The target is a type II toxin-antitoxin system HicB family antitoxin from Methylobacteriaceae.

Target sequence: MPSDWVYPVELRREGGEIHAYTDSLPEAIASGTTEAEALAEMGHALTAAVRGRIKDGMDLEPPGAAPSGAASHAVPLPARLAAKAAVYAAWKRSGLSKMAFADRIGRGESEVRRILDPDHGTKLDQMEEAAVALGGRLRVTFEEA

Starting minibinder sequence: GFLERILEFLEKAAKKVKGDKKIEKALEEVEELIKGDSDDLSKDEKRALALAAIRAYRIANNQ

Co-folded model of the target and the binder:
Amino acid sequence: MPSDWVYPVELRREGGEIHAYTDSLPEAIASGTTEAEALAEMGHALTAAVRGRIKDGMDLEPPGAAPSGAASHAVPLPARLAAKAAVYAAWKRSGLSKMAFADRIGRGESEVRRILDPDHGTKLDQMEEAAVALGGRLRVTFEEA
Amino acid sequence: GFLERILEFLEKAAKKVKGDKKIEKALEEVEELIKGDSDDLSKDEKRALALAAIRAYRIANNQ
Repeated sequence: MPSDWVYPVELRREGGEIHAYTDSLPEAIASGTTEAEALAEMGHALTAAVRGRIKDGMDLEPPGAAPSGAASHAVPLPARLAAKAAVYAAWKRSGLSKMAFADRIGRGESEVRRILDPDHGTKLDQMEEAAVALGGRLRVTFEEA
Repeated sequence: GFLERILEFLEKAAKKVKGDKKIEKALEEVEELIKGDSDDLSKDEKRALALAAIRAYRIANNQ
């Protein structure tokens, strides 16, 4: 099954505020005065949380399916960060050092650091090469609104 | 709630990195907000607190 970087987000009303949570990434929390605002703020929190885990070398896996019967909202990572997260998670699962990963791609260790850096604008072709070197591939879909 | 979850993460971070002035200050600030029943936080304040929670979680859970 392909992995999907779309978080199941629960909203809770407390007074005049709406708070957003996801069990898959507990440090990502947000608040707003409407559901739309809370979900938008949660998109920012998810981005910051995923970036932070990657910068600190922490474990990161795509979220699991939403719990059956639970009301949740699907909030995707921005596509660029999703590609970074996917390659990072695959690299972590591989157990490869950055040097070993660089050897597989046929590039230097500094280039691997840039590929794994969520703040570096790595070209999509290079992200695809990295995914192939890790035994996977990136799939891109377009969802109609 | 929102502030109480942030406090929980900050408390865990403080136990792991003792003497961190930024964590201690953040703890004091959130405790005062909870005491004051501060439900009129600005959008910027909510964003800052959300980022603080993320940082605290990383400190508490980074090995």

All structures and binding effects described here are computed predictions, not measurements.

## Variant 1: position 2

Replacing F with S at position 2, in the binder's first helix, makes predicted affinity far lower. In the starting design, our first baseline, F2 rests against target H19, I29, A30 and S31. With serine, the binder has no reliable modelled placement, probably because a small polar group cannot cover this patch as the ring does. F2 stays.

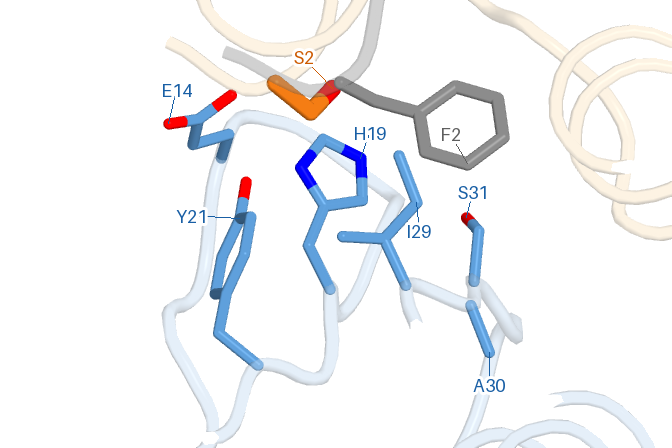
F to S at position 2, overlaid on the baseline's pose near target H19, I29, A30 and S31, with the old side chain gray, the new one orange and target residues blue. Throughout, dashed lines are the polar contacts of just the one model drawn; the discussion ignores those that don't recur across predictions.

## Variant 2: position 50

With A to S at position 50, in the third helix, predicted affinity is higher. Alanine only grazes target I29, whereas serine hydrogen bonds to that residue's backbone. Binder K46 also gains packing against target S31. The hydroxyl likely helps by satisfying a backbone polar group while adding little bulk. This variant becomes the baseline.

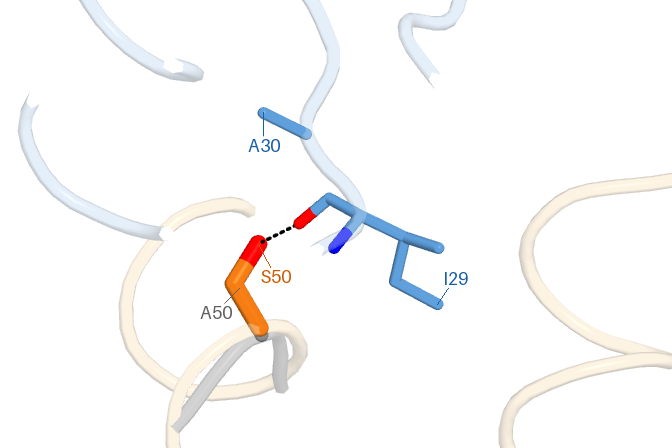
A to S at position 50, beside target I29 and A30.

## Variant 3: position 36

G to E at position 36 leaves predicted affinity about the same. Neither residue makes lasting contact with the target from this spot in the second helix, so the added charge has no evident partner there. The baseline keeps G36.

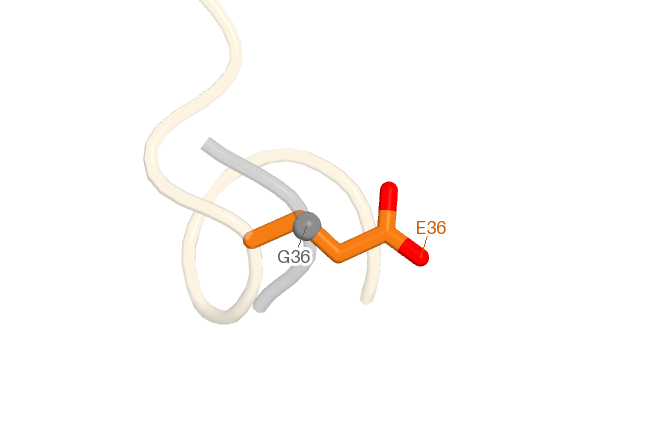
G to E at position 36, with no target residue close enough to draw.

## Variant 4: position 54

The replacement I to F at position 54 gives much lower predicted affinity. From the third helix, binder I54 nestles against target E27, A45, A48 and A49, while the phenylalanine variant has no dependable pose. Alanines let a neighbor approach the target helix closely, and a rigid ring may not fit the space that suits isoleucine. I54 is retained.

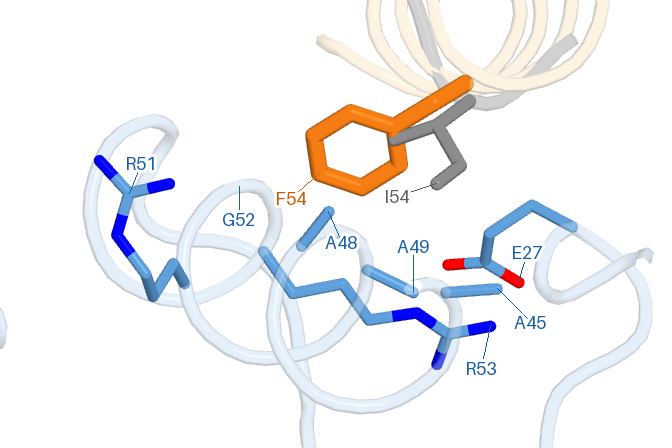
I to F at position 54, among target E27, A45, A48 and A49.

## Variant 5: position 51

Predicted affinity is essentially unchanged by L to F at position 51, also in the third helix. Leucine brushes target A48, and phenylalanine packs against it more fully. A ring seems tolerated here, but the added contact brings no clear benefit, and L51 stays.

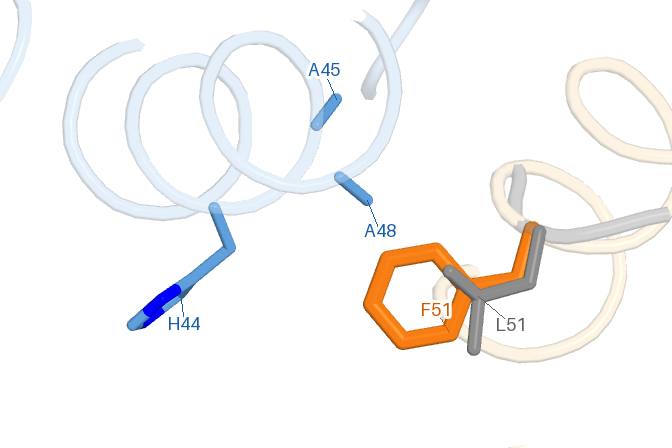
L to F at position 51, near target H44, A45 and A48.

## Variant 6: position 46

After K to S at position 46, predicted affinity is similar to the baseline's. This third-helix lysine forms a salt bridge with target E17 and lies against S31, while serine only just reaches S31. The bridge appears dispensable, perhaps because pairing the charges barely repays the cost of taking them from water. The replacement is not kept.

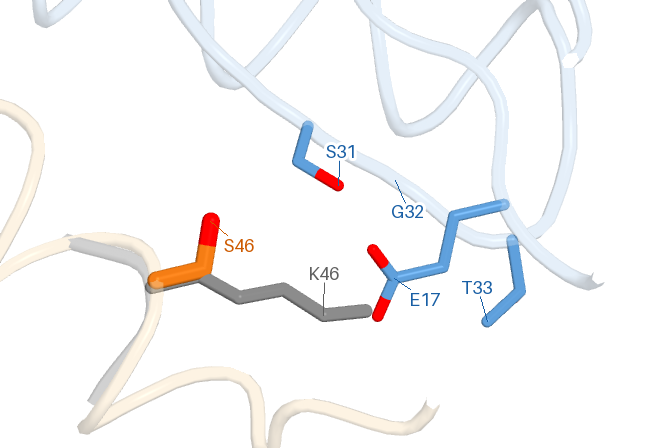
K to S at position 46, near target E17 and S31.

## Variant 7: position 43

Changing K to Y at position 43 sharply lowers predicted affinity. Binder K43, early in the third helix, makes a salt bridge with target E41. Tyrosine removes the charge and adds a bulky ring. Either could matter, but the variant's placement is too uncertain to tell. The baseline keeps K43.

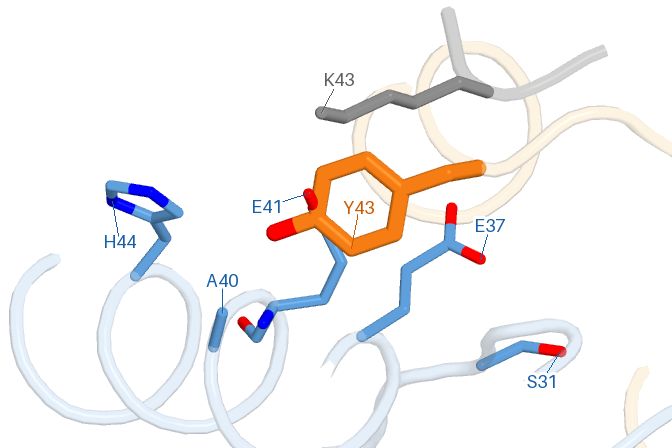
Y in place of K at position 43, overlaid on the baseline's pose near target E37, E41 and H44.

## Variant 8: position 53

For A to W at position 53, predicted affinity is far lower. The third-helix alanine sits against target I29. Tryptophan keeps that contact, packs against target E27 and hydrogen bonds to its backbone, while binder R58 and N62 gain packing with target D56 and M58, respectively.

However, binder F2 loses a backbone hydrogen bond to target Y21, and binder F9 comes away from target P26 and E27. The large ring plausibly wedges the first helix off the surface, outweighing the local gains. A53 stays.

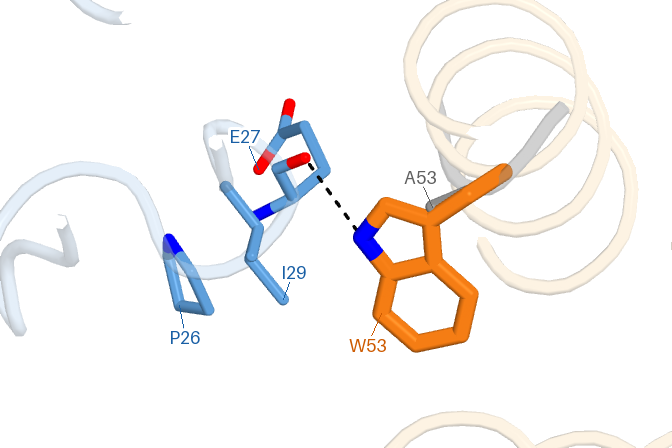
A to W at position 53, beside target P26, E27 and I29.

## Variant 9: position 17

V to I at position 17 has no appreciable effect on predicted affinity. This conservative replacement lies in a binder loop, where neither side chain consistently meets the target. V17 remains.

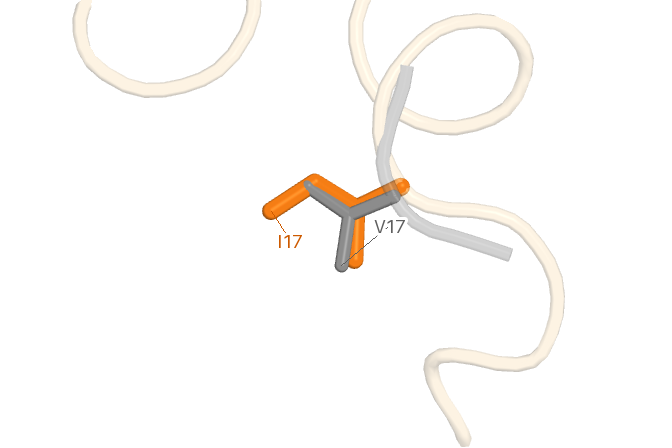
V to I at position 17, with no target residue in drawing range.

## Variant 10: position 1

Predicted affinity holds level with G to S at position 1. At the binder's tip, both residues merely skim target E14 and Y21. Binder R5 comes near the similarly charged target R12, with no apparent net cost. The baseline is unchanged.

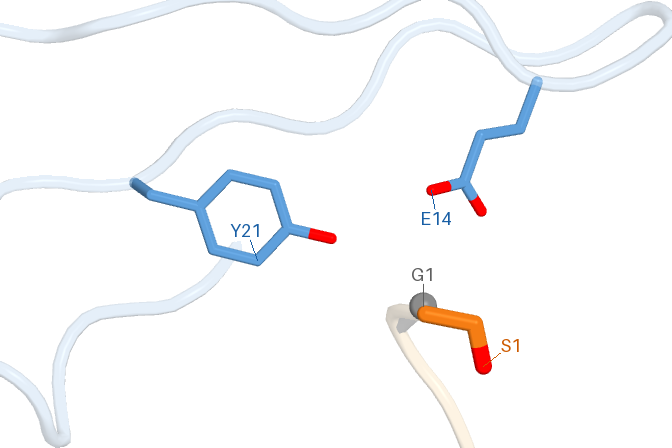
G to S at position 1, near target E14 and Y21.

## Variant 11: position 57

The replacement Y to W at position 57, late in the third helix, yields higher predicted affinity. Tyrosine lies against target P26, E27 and M58 and hydrogen bonds to R53. Tryptophan keeps the P26 and E27 contacts, leaves M58 and packs against R53 in place of the hydrogen bond.

Nearby, binder N62 picks up target M58, and binder R58 gains packing with target D56 while losing its hydrogen bond to the backbone of target G52. The broader ring probably covers this patch better, since arginine's flat charged group and long stem both suit aromatic neighbors. W57 joins S50 in the baseline.

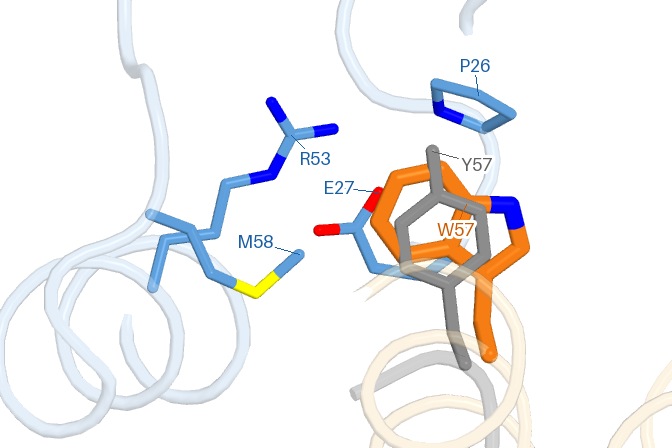
Y to W at position 57, among target P26, E27, R53 and M58.

## Variant 12: position 13

Predicted affinity is higher with A to Q at position 13. Neither residue holds a contact with the target, but others in the first helix rearrange. Binder F2 gains a backbone hydrogen bond to target E17 and gives up packing against target H19, which binder R5 now both packs against and hydrogen bonds to.

Meanwhile, binder K43 loses its salt bridge to target E41, and binder A53 its packing against target I29. The benefit may be indirect, and these mixed changes do not clearly explain it. Q13 is carried forward.

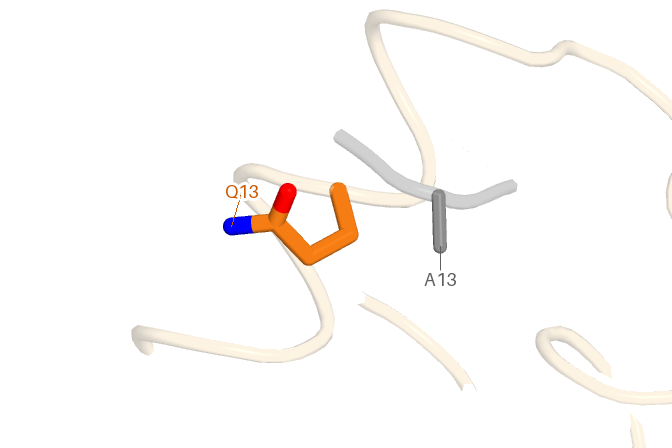
A to Q at position 13, with no target residue near enough to show.

## Variant 13: position 54

With I to Y at position 54, predicted affinity falls far below the baseline's. Tyrosine still meets target E27 but contacts G52 instead of A48 and A49. Although binder K43 gains packing with target E37, binder F2 and R58 lose theirs with target I29 and G52, and binder R5 loses its hydrogen bond to target H19. Together with the phenylalanine result, this suggests that an aromatic ring is the wrong shape for the site. I54 stays.

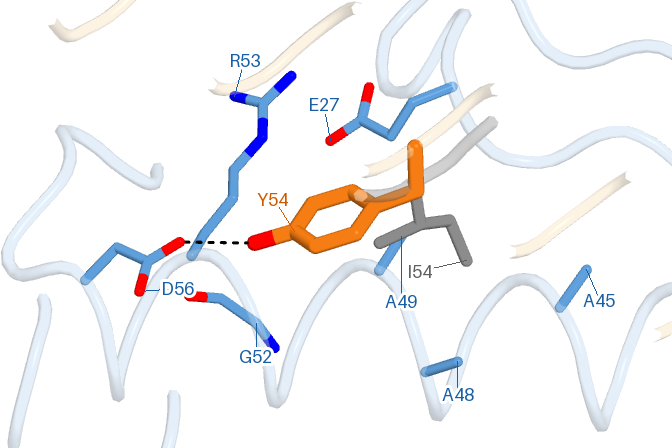
I to Y at position 54, among target E27, A48, A49 and G52.

## Variant 14: position 24

E to D at position 24 leaves predicted affinity roughly where it was. The second-helix side chain shortens but keeps its charge, and neither version engages the target. The hydrogen bond from binder R5 to target H19 disappears, suggesting it is not essential by itself. E24 is retained.

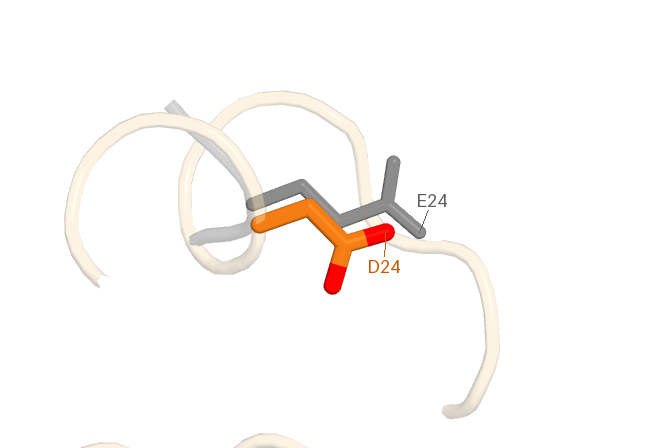
E to D at position 24, with no target residue close enough to appear.

## Variant 15: position 1

On the updated baseline, G to S at position 1 again makes little difference to predicted affinity. Glycine lightly touches target E14, E17 and H19, while serine makes a backbone hydrogen bond to E14. Such a bond may be worth little at a flexible chain end. G1 stays.

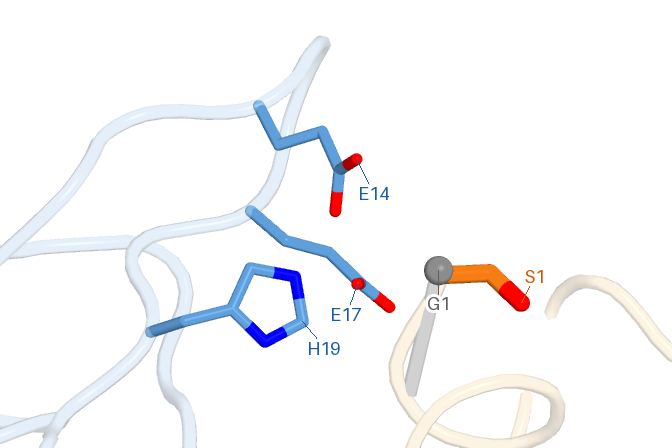
G to S at position 1, near target E14, E17 and H19.

## Variant 16: position 47

Predicted affinity is much lower after R to I at position 47. This third-helix arginine forms a salt bridge with target E41 and both hydrogen bonds to and packs against H44. Isoleucine scarcely reaches E41, and binder K43 loses its packing there too. A short, nonpolar side chain apparently cannot supply the reach and polar bonding this patch favors. R47 remains.

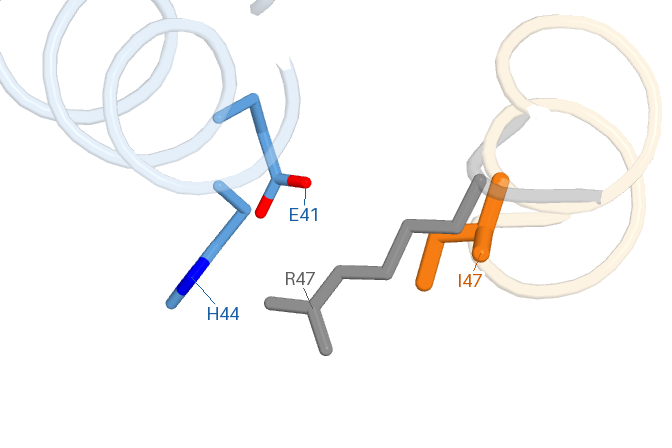
R to I at position 47, beside target E41 and H44.

## What the predictions favor

The best design combines A to S at position 50, Y to W at position 57 and A to Q at position 13. Its predicted affinity is far higher than the starting design's, and its interface is modelled with confidence.

Final sequence: GFLERILEFLEKQAKKVKGDKKIEKALEEVEELIKGDSDDLSKDEKRALSLAAIRAWRIANNQ

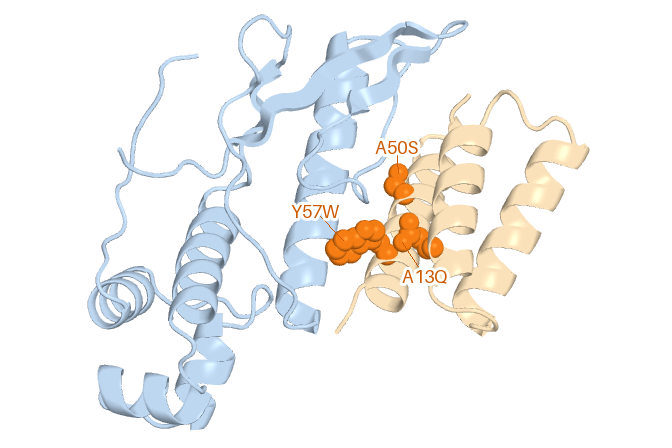
The whole final complex, with the target pale blue, the binder pale orange and side chains that differ from the start as orange spheres.

The predictions favor a binder that presents its first and third helices to the target. On the first, hydrophobic F2, I6 and F9 gather around target I29, while R5 engages target H19 and Y21. Of these, only position 2 is tested directly, and it strongly favors phenylalanine over serine.

On the third helix, they favor a long, positive arginine at 47 facing target E41 and H44, with lysine preferred over tyrosine at 43. Position 50 suits a small hydrogen-bonding side chain for the backbone of target I29, position 54 a branched aliphatic one against target A48 and A49, and position 57 a broad aromatic one against target E27 and R53. Glutamine at 13 is also favored, for unclear reasons.

The predictions argue against aromatic rings at binder positions 43, 53 and 54, and against trading F2 for a small polar residue or R47 for a shorter nonpolar one. They also caution against chasing new contacts alone: those at binder positions 1 and 51 bring no clear gain, and those at 53 come with losses along the first helix.